# Shaping a nanobody against an Smr/MutS family protein

The target is an Smr/MutS family protein from an unclassified Acidocella, and the sequence may represent just one of its domains. All structures and binding effects described here come from computation, not from laboratory measurement.

Target sequence: ALEGAPAGLDKATWAKFRTQKIRAEARLDLHGHTATHAHAEVRRFLEAAHDLHMRCVEIITGQGEVIARELPHWLNAPGLRPLILAISHPHARNRGAVRVLLRRIRA

Starting nanobody sequence: DVQLVESGGGLVQPGGSLRLSCAASESIAKFDLMAWYRQGPGEQRELVAVITIEGNPRYADSVKGRFTISRDNAKNMVYLLMSNLRPEDTAVYYCNRLNRLPWGQGTQVTVSS

Co-folded model of the target and the binder:
Amino acid sequence: ALEGAPAGLDKATWAKFRTQKIRAEARLDLHGHTATHAHAEVRRFLEAAHDLHMRCVEIITGQGEVIARELPHWLNAPGLRPLILAISHPHARNRGAVRVLLRRIRA
Amino acid sequence: DVQLVESGGGLVQPGGSLRLSCAASESIAKFDLMAWYRQGPGEQRELVAVITIEGNPRYADSVKGRFTISRDNAKNMVYLLMSNLRPEDTAVYYCNRLNRLPWGQGTQVTVSS
Repeated sequence: ALEGAPAGLDKATWAKFRTQKIRAEARLDLHGHTATHAHAEVRRFLEAAHDLHMRCVEIITGQGEVIARELPHWLNAPGLRPLILAISHPHARNRGAVRVLLRRIRA
Repeated sequence: DVQLVESGGGLVQPGGSLRLSCAASESIAKFDLMAWYRQGPGEQRELVAVITIEGNPRYADSVKGRFTISRDNAKNMVYLLMSNLRPEDTAVYYCNRLNRLPWGQGTQVTVSS
């Protein structure tokens, strides 16, 4: 799981990310998607965001139980995990939104 | 399935401009991201630009500062304004909802003296 301060991320960056001082550059809203379609959309979204050098993005699952429960598992999968530095829930009581800090593509 | 039809390509001299259009068969107002891709001769298709549902654009480094993506949800159109074109911009350009089948036929852009 990508919870808590991840290894290799400096404390200042983690603090900014956790407190939302790093703005989300794009949002993906999964309301109205089936779990299968949502999984594909998340993969496409994060791959595109990483390819275009976005630093932080947000994924909104809504309060649907299936997608919200599955999203952390999708993010931890081998195809996506290497793109991700950290995740954070902006509201601890509302797990329907996830911020994703992406690894930089070194220039 | 949403049909996306690209148009506006052509032959242009280096330094020139073109505006590509992408017409959608249904409303695009609900789509989180719309994108332009391109595929040059013998190359893999590459992502050129995206625009979010909120209208925020992002670009590949190779086109940043020269290309502008926009969307007109009322007309179900996505556009790519290409300026200061270079020979390496020669490619077939495709509009898509982030690498989702099916792909359209694309529109050919050729930048040549």

Residues are numbered sequentially along each chain, not by an antibody scheme. The starting binder sits against a helix of the target and the neighbouring strand and loops. Its L33, L47, V50 and L98 form a nonpolar surface over target R44, F45, A48 and L52, while its D32, in CDR1, touches target L28 and hydrogen-bonds to the backbone of D29.

In CDR2, binder R58 forms a salt bridge with target E25, hydrogen-bonds to the backbone of L52 and H53, and leans on L52 and M54. In CDR3, binder R100 pairs with target E41 and lies against the like-charged R44. Each variant is made from, and compared with, the best design so far, called the parent.

1. With R100W on the binder, predicted affinity decreases relative to the parent. Tryptophan removes the positive charge beside target R44, but it also gives up the salt bridge to target E41. That loss may matter, although the variant has no reliable modelled pose to confirm it.

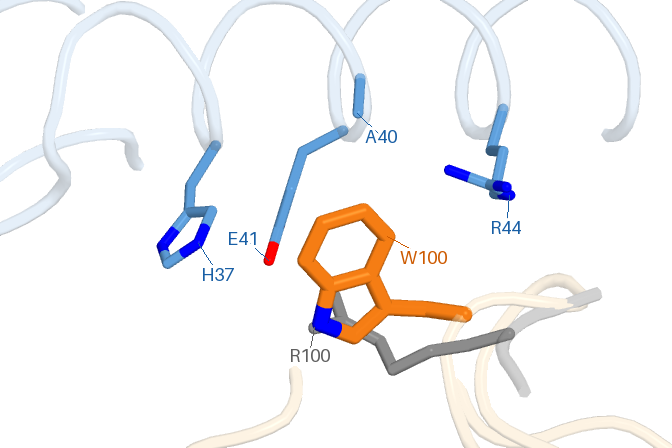
R100W beside target H37, A40, E41 and R44, with the old side chain in gray, the new one in orange and target residues in blue. In every panel, a dashed line is a polar contact in that particular model; the text goes by what most predictions agree on, which may be fewer bonds.

2. Relative to the parent, R58Y with R100W makes a better predicted binder. Binder Y58 replaces the salt bridge to target E25 with a hydrogen bond and rests against E25, L52 and M54, while W100 lies on target R44. Binder E54 gains a salt bridge to target R27, and L98 loses contact with target R44. Only R58Y separates this from variant 1, so tyrosine helps when W100 is present, perhaps because its ring and hydroxyl suit a partly nonpolar, partly charged patch. Both substitutions carry forward.

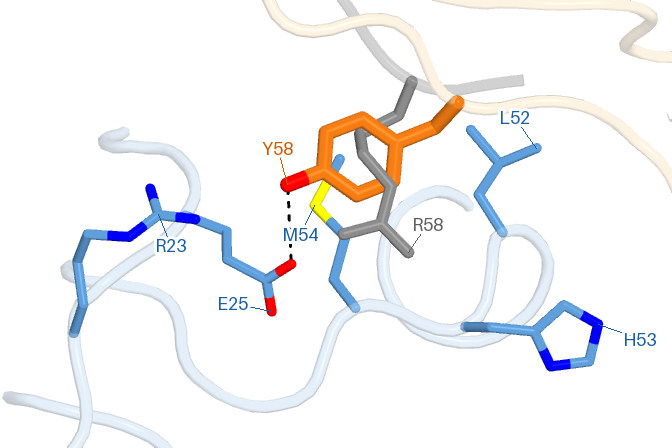
R58Y among target R23, E25, L52, H53 and M54.

3. The predicted interface for L98W is likely worse than the parent's. Binder L98 sits against target F45 and A48, and with tryptophan there the binder cannot be placed with confidence. The larger ring may be hard to accommodate in this parent's CDR3, and the leucine stays.

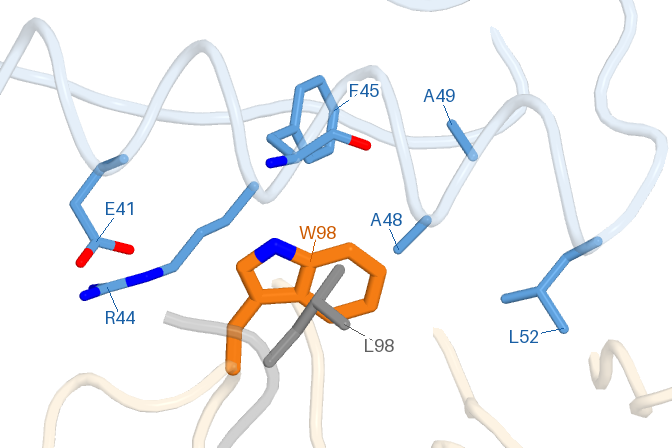
L98W near target E41, R44, F45, A48, A49 and L52.

4. The Y58V variant, set against the parent, is predicted to be a far weaker binder. No dependable pose emerges. Valine is short and lacks a hydroxyl, so it presumably cannot replace tyrosine's hydrogen bond to target E25 or its reach across L52 and M54.

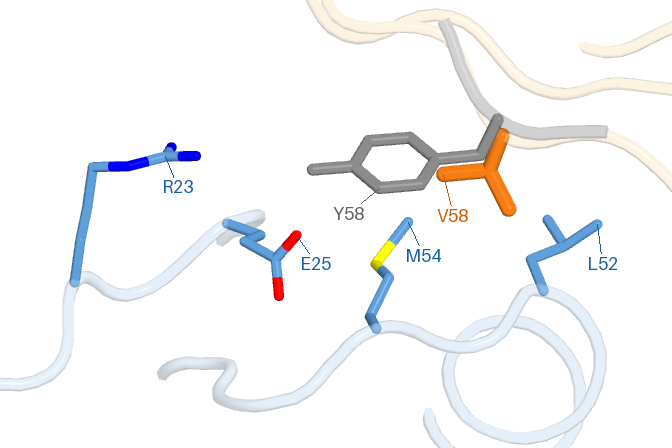
Y58V laid onto the parent's pose, with target R23, E25, L52 and M54.

5. With D32Y and N99D on the binder, computed affinity falls far below the parent's. In the parent, D32 touches target R27 and N99 touches target E41; the variant's placement is uncertain. Removing an acid near an arginine and adding one near a glutamate could both be costly, and their effects cannot be separated.

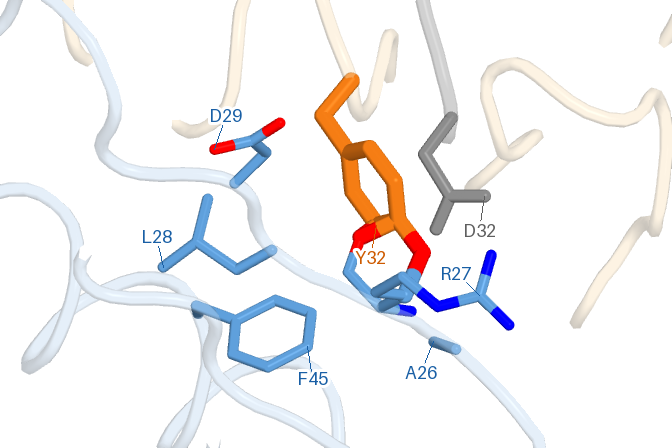
D32Y beside target A26, R27, L28, D29 and F45.

6. Relative to the parent, Y58R with N99K makes a poorer predicted binder. The pair removes the tyrosine from target E25, L52 and M54 and replaces the asparagine next to target E41, leaving no convincing pose. Lysine might seem a natural partner for E41, but any benefit is insufficient in a design that, like variant 1, combines R58 with W100.

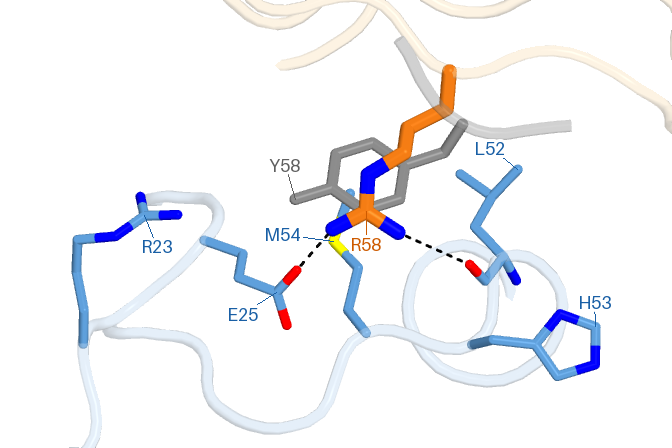
Y58R among target R23, E25, L52, H53 and M54.

7. The modelled interface for L33I with T52S is likely far worse than the parent's. Binder L33 meets target F45 in the parent, whereas T52 only grazes target E25. Isoleucine branches closer to the backbone and might spoil the fit against F45, but with two substitutions and no trustworthy pose, the cause remains open.

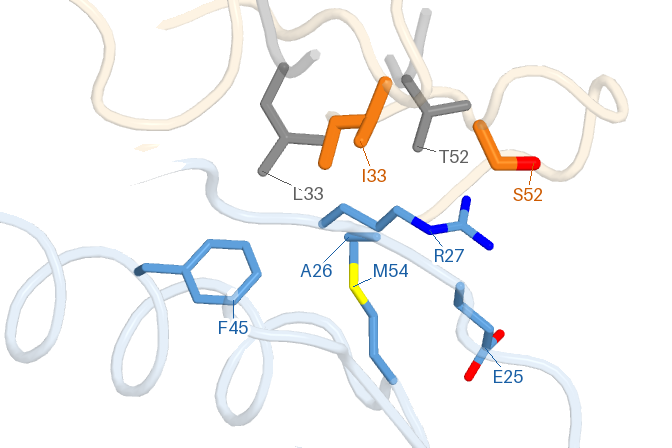
L33I and T52S with target E25, A26, R27, F45 and M54.

8. The E54Y variant is predicted to bind about as well as the parent. The salt bridge from binder E54 to target R27 gives way to tyrosine contacts with A26 and R27, and binder D32 now forms a salt bridge with that arginine. These exchanges appear to balance, and the parent keeps E54.

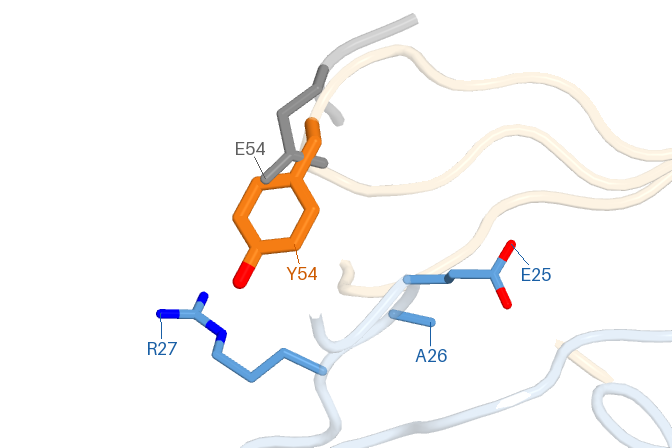
E54Y next to target E25, A26 and R27.

9. With R97T on the binder, predicted affinity increases over the parent's. Binder R97 scarcely reaches target E41, whereas T97 makes a backbone hydrogen bond to target R44, and binder W100 gains one to E41. A smaller, uncharged side chain may let CDR3 settle more closely along the helix. This variant becomes the parent.

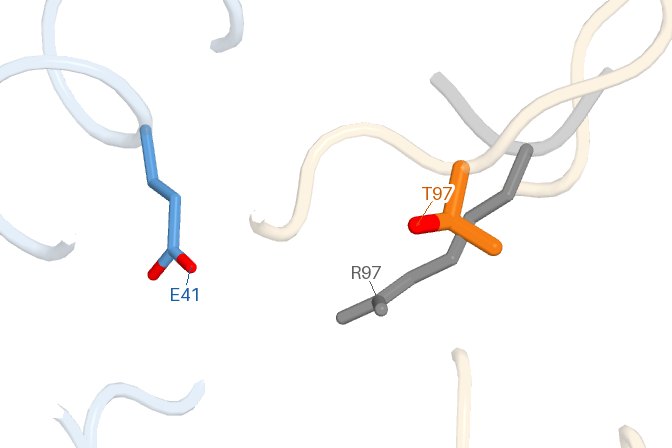
R97T with target E41.

10. Relative to the parent, D32E with T52K makes a far poorer predicted binder. In the parent, D32 lies against target R27 and hydrogen-bonds to its backbone, while T52 just brushes target E25. The variant yields no reliable pose. Either longer side chain might disturb the fit along this strand, despite the opposite charges nearby.

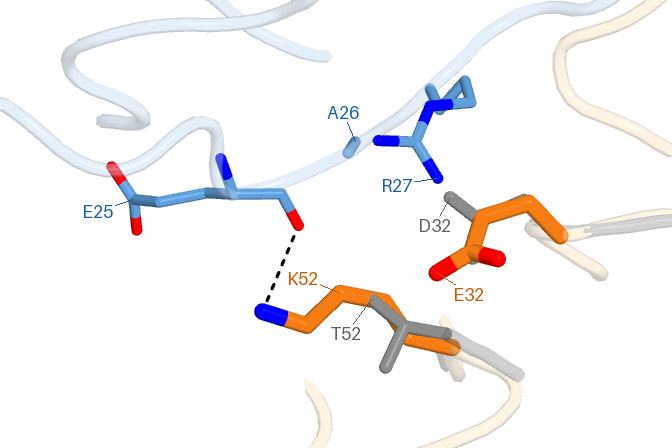
D32E and T52K beside target E25, A26 and R27.

11. The predicted interface for L98W is likely better than that of the current parent. Where leucine touches target R44 and F45, tryptophan spans L28, E41, R44, F45 and A48. Binder Y37 gains a hydrogen bond to target R44, although binder N99 loses its contact with E41 and its backbone hydrogen bond to R44. The only difference from variant 3 is R97T, which suggests that threonine gives the ring the room or loop shape it needs. W98 carries forward.

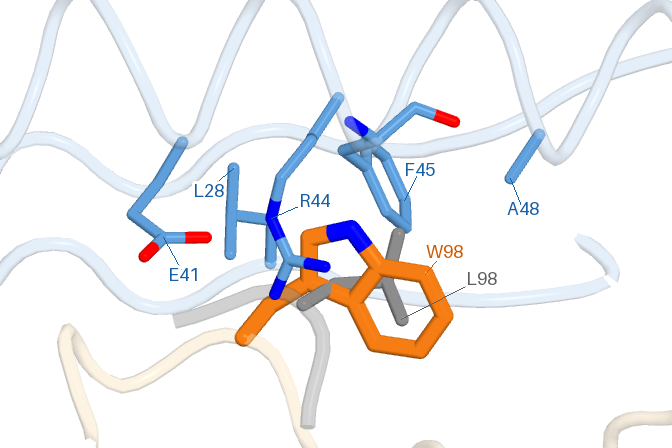
L98W against target L28, E41, R44, F45 and A48.

12. The variant with W98L and W100R, set against the parent, is a weaker predicted binder. L98 makes a backbone hydrogen bond to target R44 but covers only F45 and A48. R100 restores the salt bridge to target E41, at the expense of tryptophan's contacts with H37 and A40 and its hydrogen bonds to H37 and E41. Binder Y37 and T97 also lose their bonds to target R44. Together, the two rings seem worth more than the recovered charge pair, and both stay.

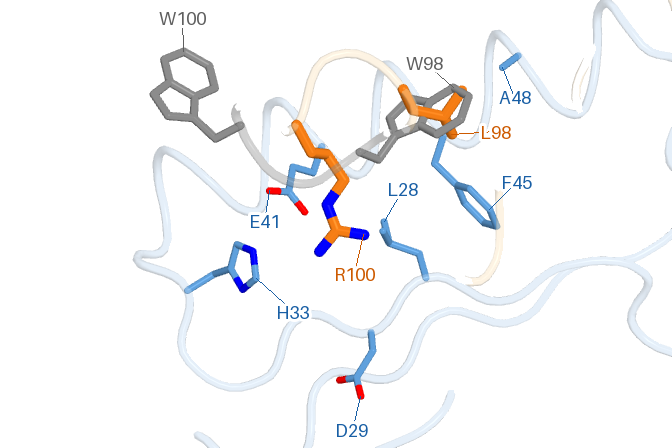
W98L and W100R, with the parent laid onto the new pose, near target L28, D29, H33, E41, F45 and A48.

13. With D32V and W98H on the binder, modelled affinity drops sharply from the parent's. The pose shifts: V32 leaves target R27 for L28, H33 and E41, while H98 hydrogen-bonds to target E47, D51 and the backbone of A48. Binder Y58 and Y37 lose their bonds to target E25 and R44 respectively, and binder E54 approaches the like-charged target D29. The new hydrogen bonds apparently do not repay the disruption, which cannot be assigned to either substitution alone.

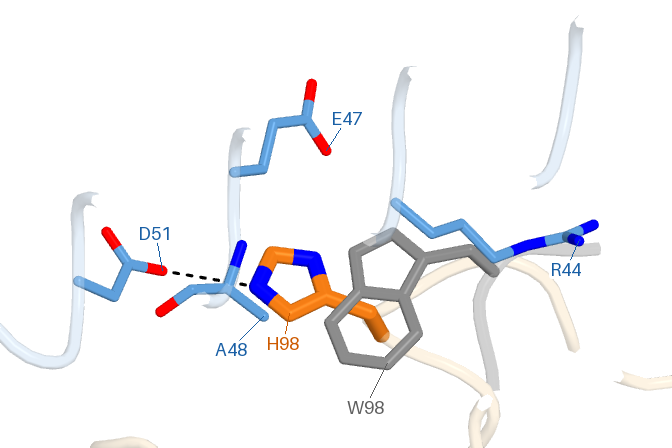
W98H, with the parent laid onto the new pose, near target R44, E47, A48 and D51.

14. Relative to the parent, L33R with V50G is expected to make a far poorer binder. In the parent, L33 covers target A26 and F45, and V50 covers target L52. The variant cannot be positioned reliably, plausibly because it brings a charge to one nonpolar contact and removes the side chain from the other.

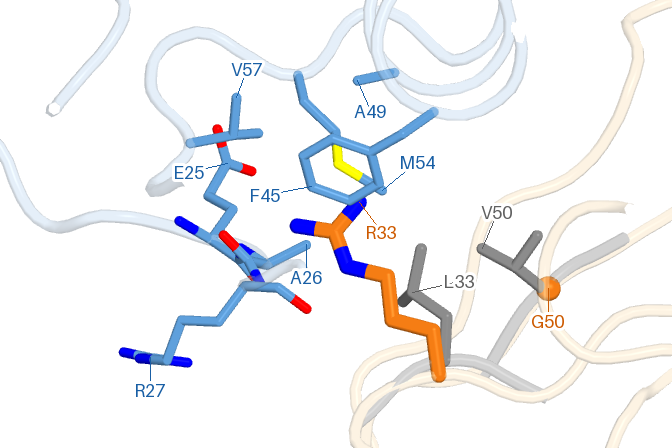
L33R and V50G laid onto the parent's pose, with target E25, A26, R27, F45, A49, M54 and V57.

15. The computed interface for D32E with Y59F is likely far worse than the parent's. Binder E32 trades a hydrogen bond to the backbone of target R27 for a salt bridge, while position 59 hardly meets target L52 with either ring. Binder L33, T97 and W98 lose interactions with target F45, R44 and L28 respectively. D32E also appears in variant 10, which casts suspicion on its extra length, but neither variant isolates it.

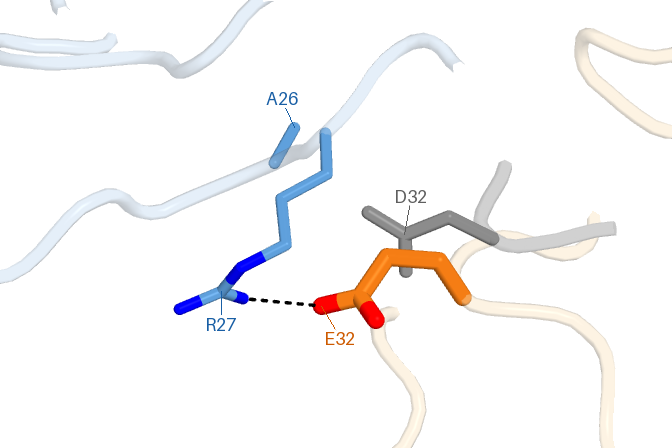
D32E beside target A26 and R27.

16. The Y58K variant is predicted to bind far more weakly than the parent. Lysine forms a salt bridge with target E25 and still reaches M54, but no longer lies against E25 or L52. Together with the arginine and valine results, this suggests that the site rewards tyrosine's broad ring and hydroxyl more than a complementary charge.

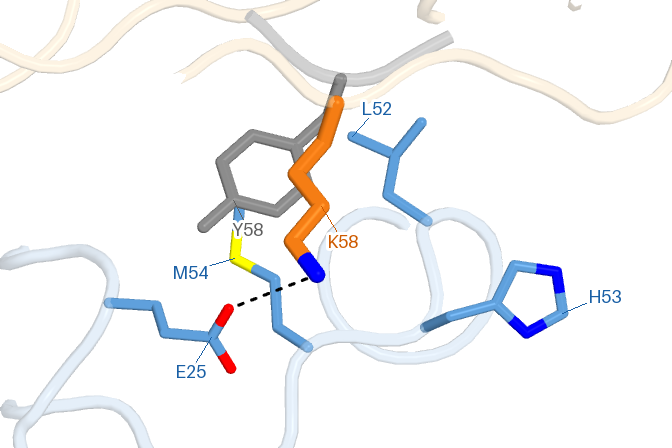
Y58K among target E25, L52, H53 and M54.

17. With Y59L and W98N on the binder, predicted affinity is greatly reduced from the parent's. No well-defined pose results. The small, polar asparagine is unlikely to replace tryptophan's coverage of target L28 and the helix, though losing binder Y59, which only skims target L52, could also contribute.

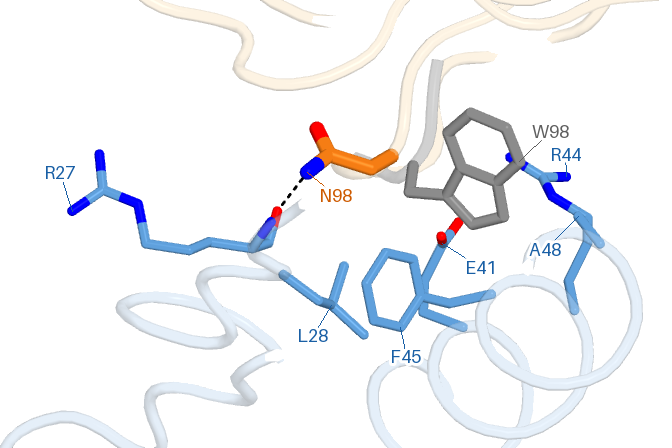
W98N near target R27, L28, E41, R44, F45 and A48.

18. Relative to the parent, L101D makes a far poorer predicted binder. Neither side chain contacts the target consistently, so direct contacts do not explain the result. Binder W98 loses target L28, however, and W100 loses target A40 and its backbone hydrogen bond to E41, hinting that L101 supports the shape of CDR3. The parent is retained.

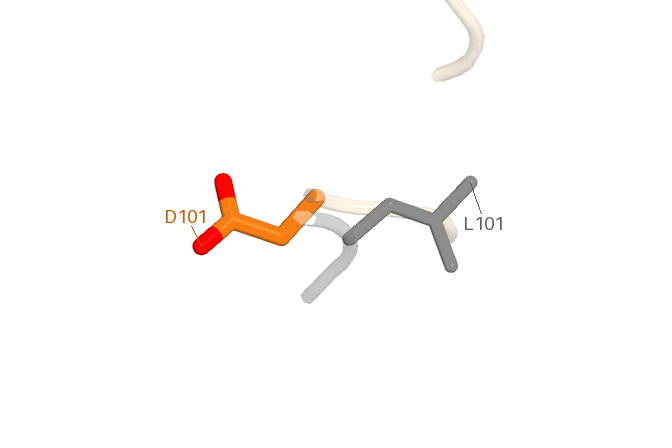
L101D, with no target residue close enough to be drawn.

The best design overall is variant 11, which carries R58Y, R97T, L98W and R100W. Its interface is modelled with confidence, and it is predicted to bind far better than the starting design.

Final sequence: DVQLVESGGGLVQPGGSLRLSCAASESIAKFDLMAWYRQGPGEQRELVAVITIEGNPYYADSVKGRFTISRDNAKNMVYLLMSNLRPEDTAVYYCNTWNWLPWGQGTQVTVSS

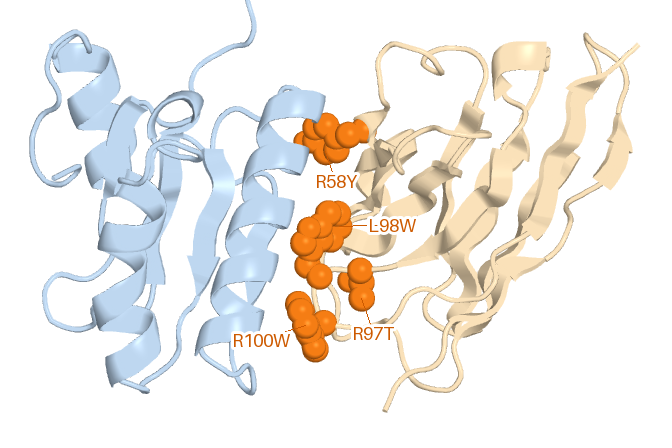
The whole final complex, with the target in pale blue, the binder in pale orange and side chains that differ from the start as orange spheres.

Against this target, the predictions favor broad aromatic contacts supported by hydrogen bonds. Binder position 58 prefers tyrosine across target E25, L52 and M54. Tryptophans at 98 and 100 cover the target helix from H37 to A48, but context matters: W98 helps with threonine at 97 and hurts with arginine there, and W100 appears in improved designs only alongside Y58.

Around that core, the favored binder keeps nonpolar L33, L47 and V50 over target F45, A48 and L52, a short aspartate at 32 beside target R27, and framework hydrogen bonds from Y37 and D61 to target R44 and H53. Position 54 accepts glutamate or tyrosine. The predictions argue against trading the aromatic contacts for salt bridges, shrinking or charging the nonpolar surface, or replacing binder L101 with aspartate, even though it makes no lasting contact with the target.